# A nanobody against the helices and strand edge of a plasmid stabilization protein

The surface this nanobody covered had two parts: a helical face, where hydrophobic side chains lay between charged ones, and the exposed edge of a neighboring beta strand. Both belonged to the target, a plasmid stabilization system protein from Pseudonocardiaceae. All structures and binding changes described here were computed, not measured in a lab.

Target sequence: MGYTLDVDPDARAQIRALPPEGAIALVEAFEVLSLVPERGEPANARNPTGGLYHLPFGDGRGLITYLLLTTQGRVDVLVVTRVSFEQHPVA

Starting nanobody, numbered sequentially along the chain: QVQLVESGGGLVQAGGSLRLSCAASGSISDDTITGWYRQAPGKQRELVAAIDSSGRAFYADSVKGRFTISRDNAKNTVYLQMNSLKPGDTAVYYCNLLDFSGTRARFYWGQGTQVTVSS

The predicted pose of the binder on its target:
Amino acid sequence: MGYTLDVDPDARAQIRALPPEGAIALVEAFEVLSLVPERGEPANARNPTGGLYHLPFGDGRGLITYLLLTTQGRVDVLVVTRVSFEQHPVA
Amino acid sequence: QVQLVESGGGLVQAGGSLRLSCAASGSISDDTITGWYRQAPGKQRELVAAIDSSGRAFYADSVKGRFTISRDNAKNTVYLQMNSLKPGDTAVYYCNLLDFSGTRARFYWGQGTQVTVSS
Repeated sequence: MGYTLDVDPDARAQIRALPPEGAIALVEAFEVLSLVPERGEPANARNPTGGLYHLPFGDGRGLITYLLLTTQGRVDVLVVTRVSFEQHPVA
Repeated sequence: QVQLVESGGGLVQAGGSLRLSCAASGSISDDTITGWYRQAPGKQRELVAAIDSSGRAFYADSVKGRFTISRDNAKNTVYLQMNSLKPGDTAVYYCNLLDFSGTRARFYWGQGTQVTVSS
């Protein structure tokens, strides 16, 4: 009994832009979302049942923002943000 | 619908080599991430290597310099060349594919192939 994952077009573009190590970490994160999406952090701690969640991935170097649609058995992946998957330029 | 079939596992002496194959069937898009994972008894599954549709590869530190992942797009097959094998490489090796070309993300896992490295 897993959740289906629908990926917003903007999130798909963000996935394509991930470096290899980020893309690989995303595979494991999507597996978590398909099985136990409630392990993510509610986007609003004061309303944890509001349906919008964050899941850190890649040791916190990436973040998935998703909508948990429990009654529909679906997760909508809205944003995939990378923080530090790439080698930084010298600065 | 895609099915993944791994092959090439077996028993090999330490220092030896094996080449694993992961053949995909059905339709596969260009927006995919494929990789090899392994799981030893009593341990969690861990990433070994992965490759995206453009050919960019990533390796776990424990296998860098010994293992090479490659992709043959004409055959829809991903390979893992494993050289200088060690007993610690003993595990079931699984192929995985994430397809994100459409709205619905789809995961595919192979059945696994056993690799046993004797000392």

In the starting model, the binder's CDR3 loop ran along the strand, with T103 and A105 making backbone hydrogen bonds to target V7 and L5. Binder I33, L98 and F107 covered the helix around target V27 and F30, while CDR2 sat over its beginning, near target P20. Salt bridges joined binder D31 to target R16 and binder R45 to target E31.

## The strand edge and the helix beside it

The binder bearing D52->F, in CDR2, was predicted to stick to the target about as well as the starting design. The aspartate had made no steady contact, whereas the phenylalanine rested against target P20 and A23. Elsewhere, binder F107 lost touch with target F30, which may have offset the new packing. The edit was not kept.

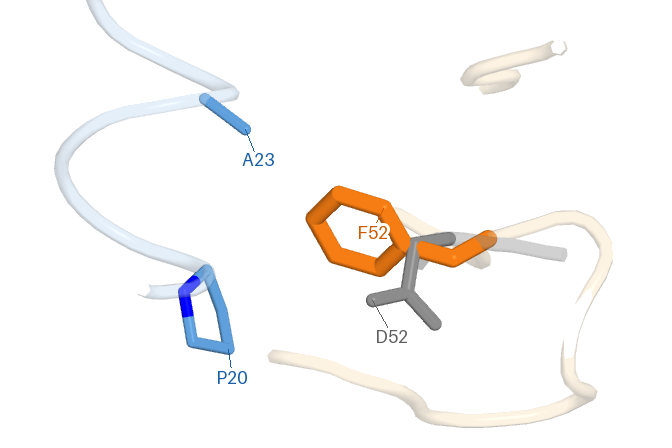
D52->F beside target P20 and A23, with the old side chain in gray, the new one in orange and target residues in blue. Each close-up shows one of several predicted models, with close polar atoms joined by dashes; the description keeps to bonds found in a majority of the models.

The predicted outcome for T103->A, against the starting design, was a wash. Alanine gave up threonine's packing against target D6 but preserved the backbone hydrogen bond to target V7, suggesting that the main chain did most of the work here. Threonine stayed.

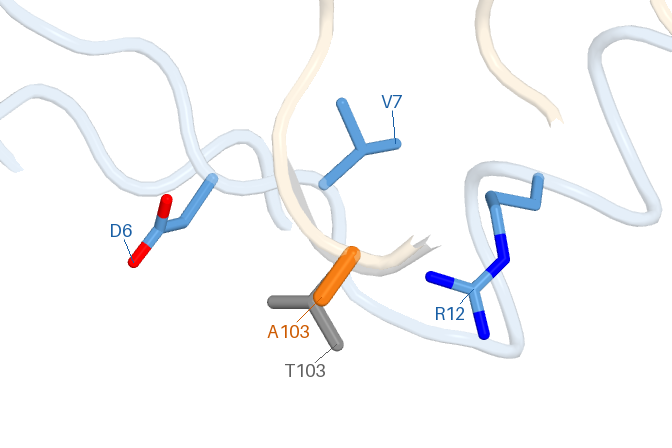
T103->A near target D6, V7 and R12.

The mutant combining I33->Q, G102->Y and A105->G engaged the target far less strongly in the model than the starting design did. Binder I33 had covered target A23 and V27, the G102 backbone had bonded to target R12, and A105 had touched target F30. The mutant could not be placed reliably and was dropped. Lost hydrophobic contact or an altered CDR3 shape could explain this, but no single edit can be blamed.

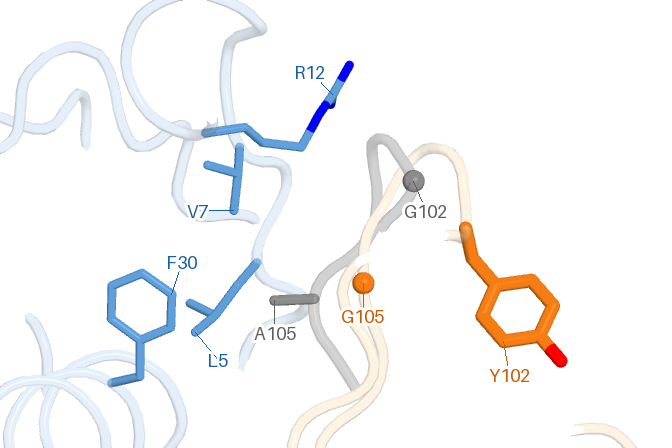
A105->G and G102->Y laid onto the earlier design's pose, with target L5, V7, R12 and F30.

With T103->Y, the binder was expected to hold on about as well as the starting design. Tyrosine reproduced both the packing against target D6 and the backbone bond to target V7. The larger ring apparently found nothing extra to grip, and it was not adopted.

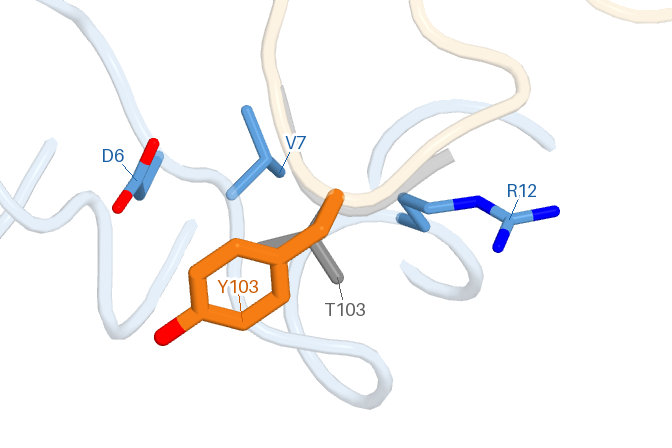
T103->Y alongside target D6, V7 and R12.

For F58->E, in CDR2, the computed result was a tie with the starting design. Glutamate lay against target P20, E21 and I24 as phenylalanine had, although it brought a negative charge close to that of E21. An aromatic ring thus seemed dispensable here, but with no gain, F58 remained.

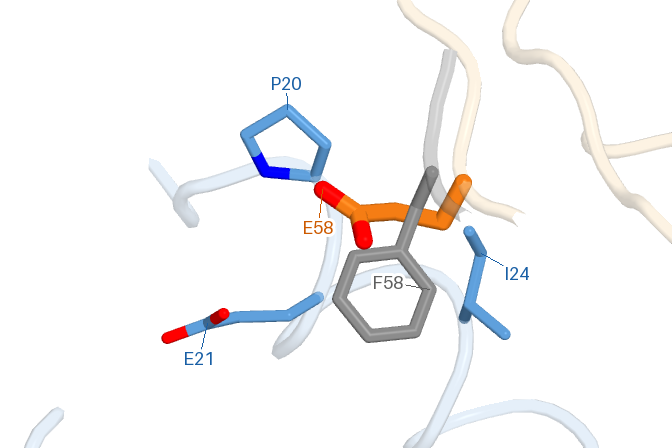
F58->E next to target P20, E21 and I24.

The L98->Y mutant was predicted to engage the target far more weakly than the starting design. Leucine, in CDR3, had nestled against target V27 and F30, and with tyrosine there was no trustworthy bound arrangement. A bigger, stiffer side chain with a polar tip probably did not fit this hydrophobic spot. Leucine was retained.

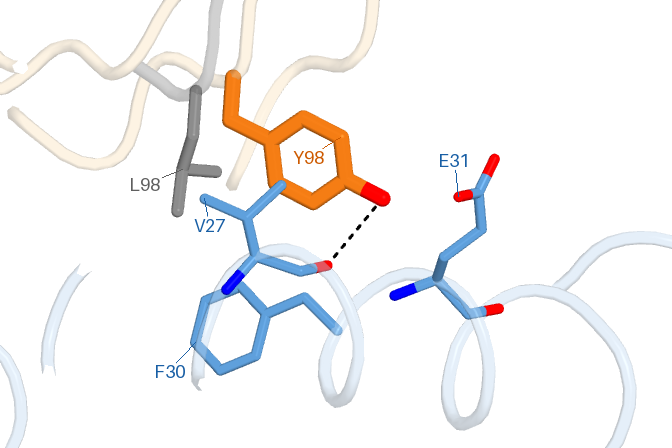
L98->Y with target V27, F30 and E31.

The binder bearing T103->R was predicted to stick better than the starting design. Arginine kept the contact with target D6 and the backbone bond to target V7, and added a salt bridge to target D8. Since neither alanine nor tyrosine had made a difference, positive charge beside this acidic strand was the likely benefit. This became the best design so far.

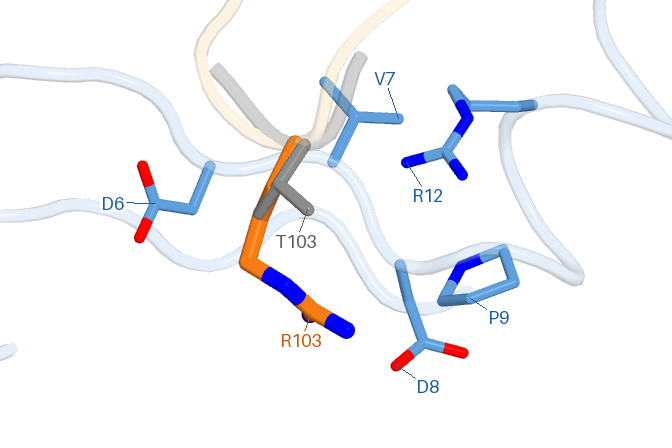
T103->R along target D6, V7, D8, P9 and R12.

## Along the helical face

The modelled outcome for F107->Y, compared with the best design so far, was a loss. Phenylalanine had touched target F30 and E31, but tyrosine held only E31, and binder F100 also came away from target R12. The added hydroxyl may have shifted the ring off its hydrophobic partner and disturbed CDR3. F107 stayed.

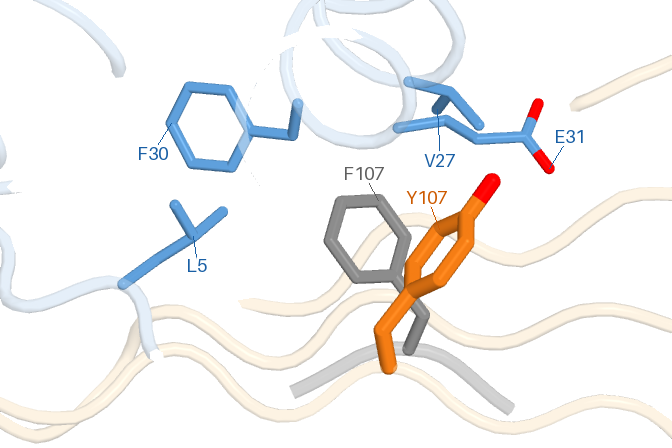
F107->Y among target L5, V27, F30 and E31.

The D52->E mutant engaged the target about as strongly as the best design so far, by prediction. Where aspartate had no steady partner, the longer glutamate just grazed target P20 and A23, and binder F100 lost its contact with target R12. An acid presumably had little to offer these nonpolar residues, and the edit was set aside.

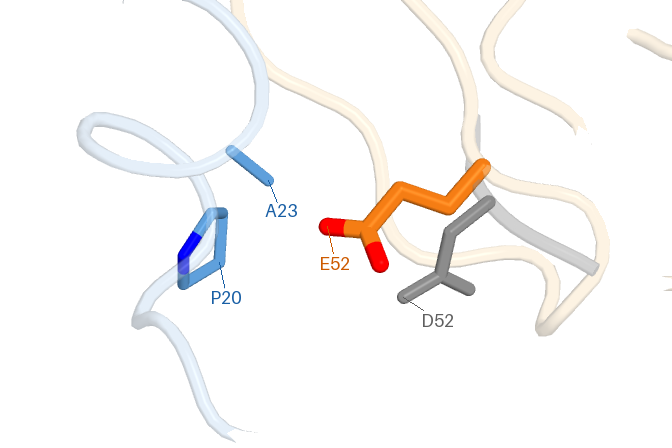
D52->E near target P20 and A23.

A binder carrying R56->K, F58->R and F107->S was expected to stick far worse than the best design so far. Binder R56 had hydrogen-bonded to the backbone of target L18 and leaned on target P20, F58 had covered target E21 and I24, and F107 had met target F30 and E31. No dependable pose emerged. Stripping rings from both ends of the helical face may have been too much, though the edits' effects could not be separated. None was kept.

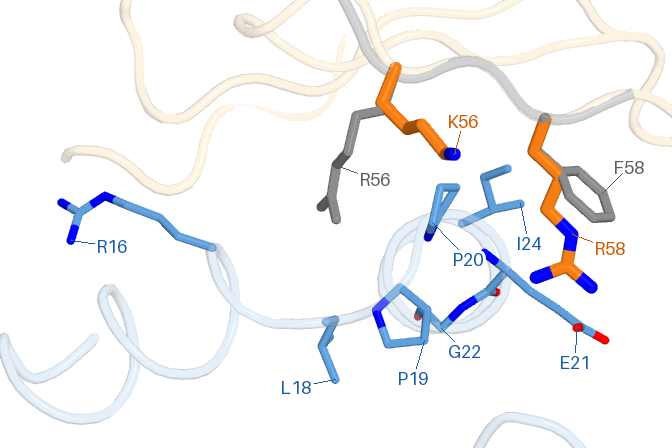
F58->R and R56->K laid onto the earlier design's pose, with target residues including L18, P20, E21 and I24.

For A57->P, F58->D and R106->E together, the predicted outcome was a gain over the best design so far. Proline brushed target P20, as alanine had, and also target I24. Aspartate kept phenylalanine's contact with target E21 but not with target I24, which binder I33 picked up. Binder position 106 had no steady contact before or after. These modest shifts do not clearly explain the gain or single out an edit. All three were carried forward with R103.

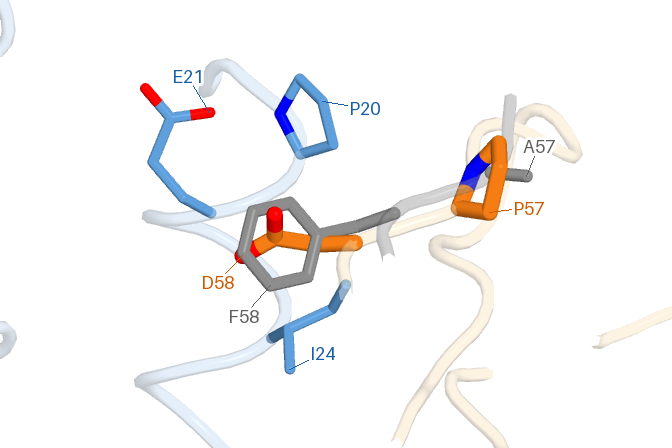
F58->D and A57->P beside target P20, E21 and I24.

The mutant with I33->T, I51->N and R104->K was computed to engage less strongly than this new best design. Binder I33 had packed against target A23, I24 and V27, whereas threonine only skimmed A23 and V27. Lysine lost arginine's salt bridge to target D6 and its firm contact with target T4, while position 51 grazed target I24 either way. The looser fit at the helix, the strand or both could have been responsible, and the edits were discarded.

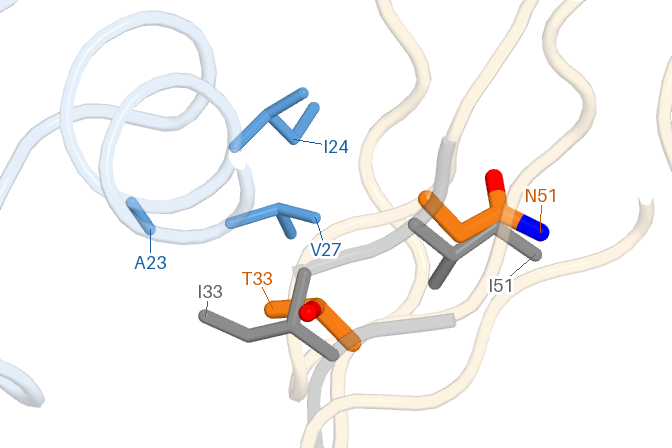
I33->T and I51->N near target A23, I24 and V27.

The binder bearing N96->T, at the base of CDR3, was predicted to stick as well as the best design so far. Asparagine's faint contact with target V27 disappeared. Binder Y37, L47 and A50 gained contacts with target E31, V27 and A23 respectively, while binder I33 let go of target A23 and I24. The exchanges seemed to balance, and N96 stayed.

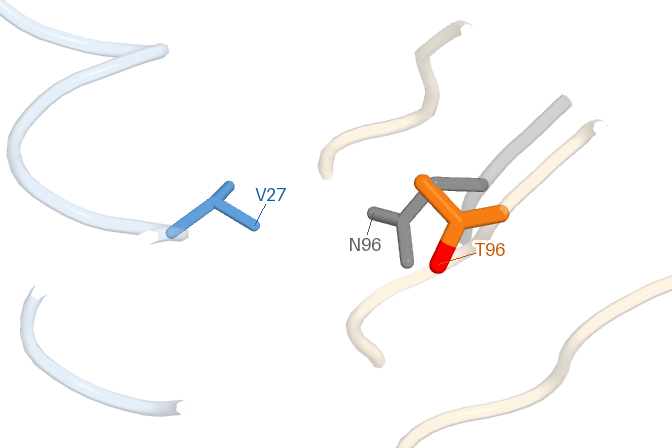
N96->T with target V27.

## The first turn of the helix and the hydrophobic patch beyond

The computed outcome for D52->F, now made on the best design so far, was a gain. Aspartate had by this point settled against target P20, and phenylalanine lay on target A23 instead. Binder Y37 gained a hydrogen bond to target E31, and binder L47 and A50 reached target V27 and A23. Meanwhile, binder I33 left target A23 and I24, and binder L98 left target V27.

The same edit had been neutral in the starting design. Perhaps the intervening changes, such as nearby P57 and D58, had positioned CDR2 to make use of a hydrophobic ring. F52 was carried forward.

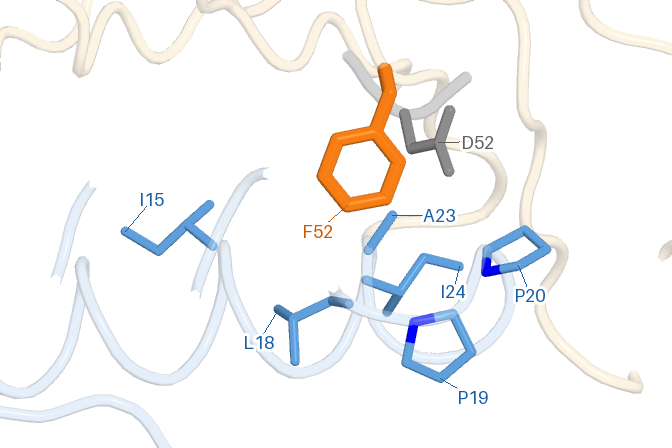
D52->F among target I15, L18, P19, P20, A23 and I24.

The mutant combining G102->D, R103->W and A105->I engaged the target less strongly in the model than the best design so far. Backbone bonds to target R12, V7 and L5 survived, and isoleucine added packing against target L5 and V7. However, tryptophan could not replace arginine's salt bridge, by now made with target D6. Binder F107 also traded target E31 for L5, and binder L98 regained target V27. Losing a positive charge and adding a negative one near an acidic strand is a plausible cause, though not an isolated one. The set was rejected.

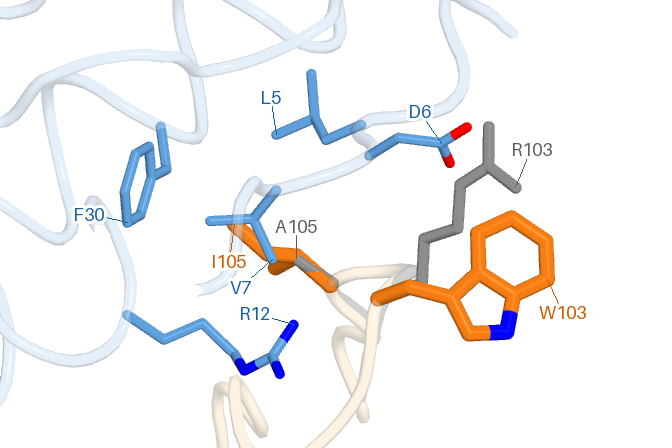
R103->W and A105->I with target L5, D6, V7, R12 and F30.

With F52->E, the binder was expected to stick worse than the best design so far. Glutamate touched target P20 in place of A23. Binder A50 also lost target A23, and binder R56 and F100 lost their holds on target R16, although binder L98 regained target V27. This fitted the idea that a ring now suited the site better than either acid, and F52 stayed.

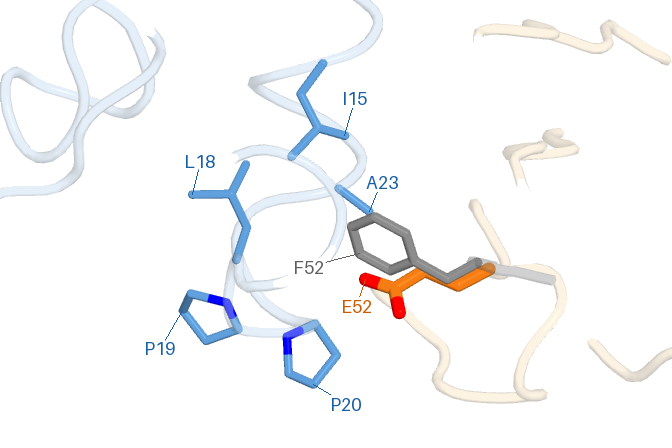
F52->E near target I15, L18, P19, P20 and A23.

For I33->L, in CDR1, the prediction was a loss relative to the best design so far. Isoleucine had touched only target V27, while leucine reached target A23 and L26 as well. That broader contact does not explain the result, though binder F100 parted from target R16, possibly a sign of a shifted fit. Isoleucine was retained.

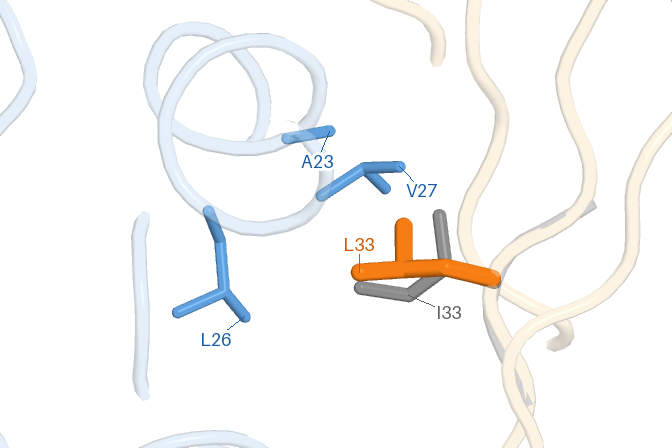
I33->L against target A23, L26 and V27.

The D58->Y mutant was predicted to engage far less strongly than the best design so far. In that design, aspartate lay against target P20, E21 and I24 and hydrogen-bonded to the backbone of target A23 and I24. Tyrosine kept the packing but lost those bonds. The contacts that binder Y37, L47 and A50 had gained with F52 also vanished, while binder I33, L98 and W109 picked up target A23, V27 and E31 respectively.

The first turn of a helix exposes backbone NH groups that a short carboxylate can cap. Such a cap would explain the value of aspartate, and why glutamate, which made no such bonds earlier, had merely matched phenylalanine. D58 stayed.

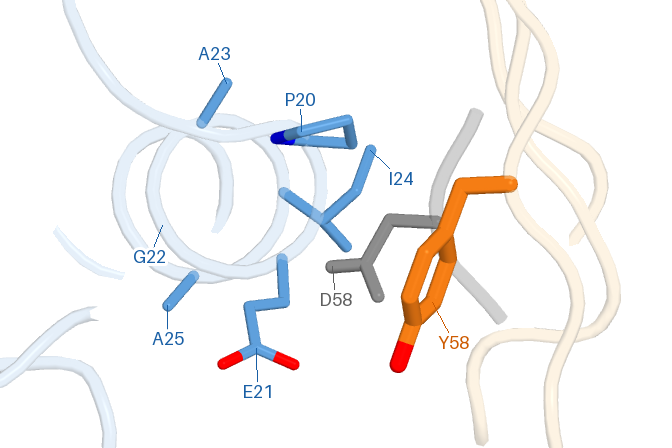
D58->Y beside target P20, E21, G22, A23, I24 and A25.

The binder bearing A50->V, F52->R and F107->A was modelled as sticking far worse than the best design so far. Binder A50 had fitted against target A23 and I24, F52 against target A23, and F107 against target F30 and E31. The mutant's placement was too uncertain to read new contacts. Crowding, charge on a nonpolar patch and the missing ring at 107 were all possible causes, and none of the edits was kept.

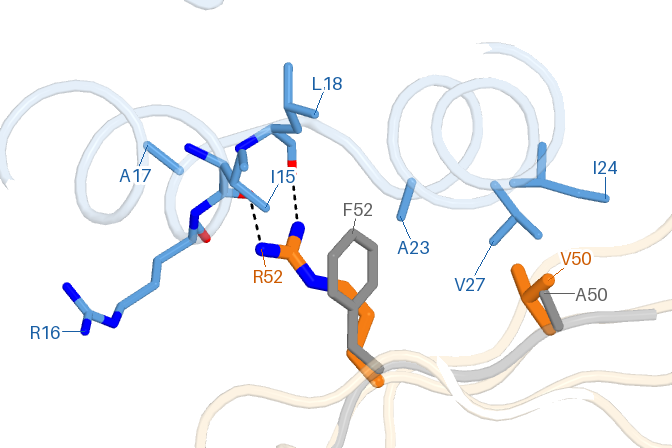
F52->R and A50->V laid onto the earlier design's pose, with target residues including I15, R16, L18, A23, I24 and V27.

## The whole interface

The best design overall carried D52->F, A57->P, F58->D, T103->R and R106->E. It was predicted to bind far better than the starting nanobody, with a confidently modelled interface.

Final sequence: QVQLVESGGGLVQAGGSLRLSCAASGSISDDTITGWYRQAPGKQRELVAAIFSSGRPDYADSVKGRFTISRDNAKNTVYLQMNSLKPGDTAVYYCNLLDFSGRRAEFYWGQGTQVTVSS

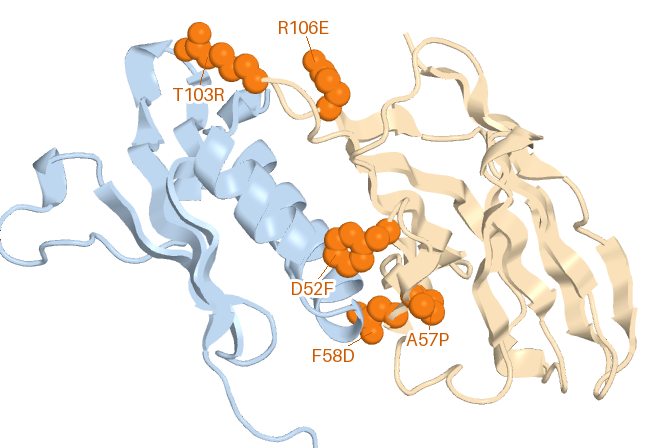
The final complex, with the target in pale blue, the binder in pale orange and side chains that differ from the start as orange spheres.

Along the strand, the predictions favored a CDR3 that paired its backbone with target L5 and V7 and offered positive charge to target D6 and D8. Arginine at binder position 103 had the clearest support, and binder R104 made a salt bridge beside it. At the start of the helix, they favored aspartate at binder position 58 to bond with the backbone, and phenylalanine at 52 to cover target A23, although that ring helped only after other edits were in place. Binder P57 and E106 were never tested alone.

Over target V27 and F30, the predictions favored the binder's original hydrophobic residues, I33, L98 and F107, with binder D31 and R45 pairing with target R16 and E31 at the margins. The single edits to avoid were tyrosine at binder positions 58, 98 or 107, leucine at 33, and an acid in place of F52. Extra bulk or broader contact was no guarantee of better predicted binding, which depended on side chains that matched the local shape, charge and exposed backbone.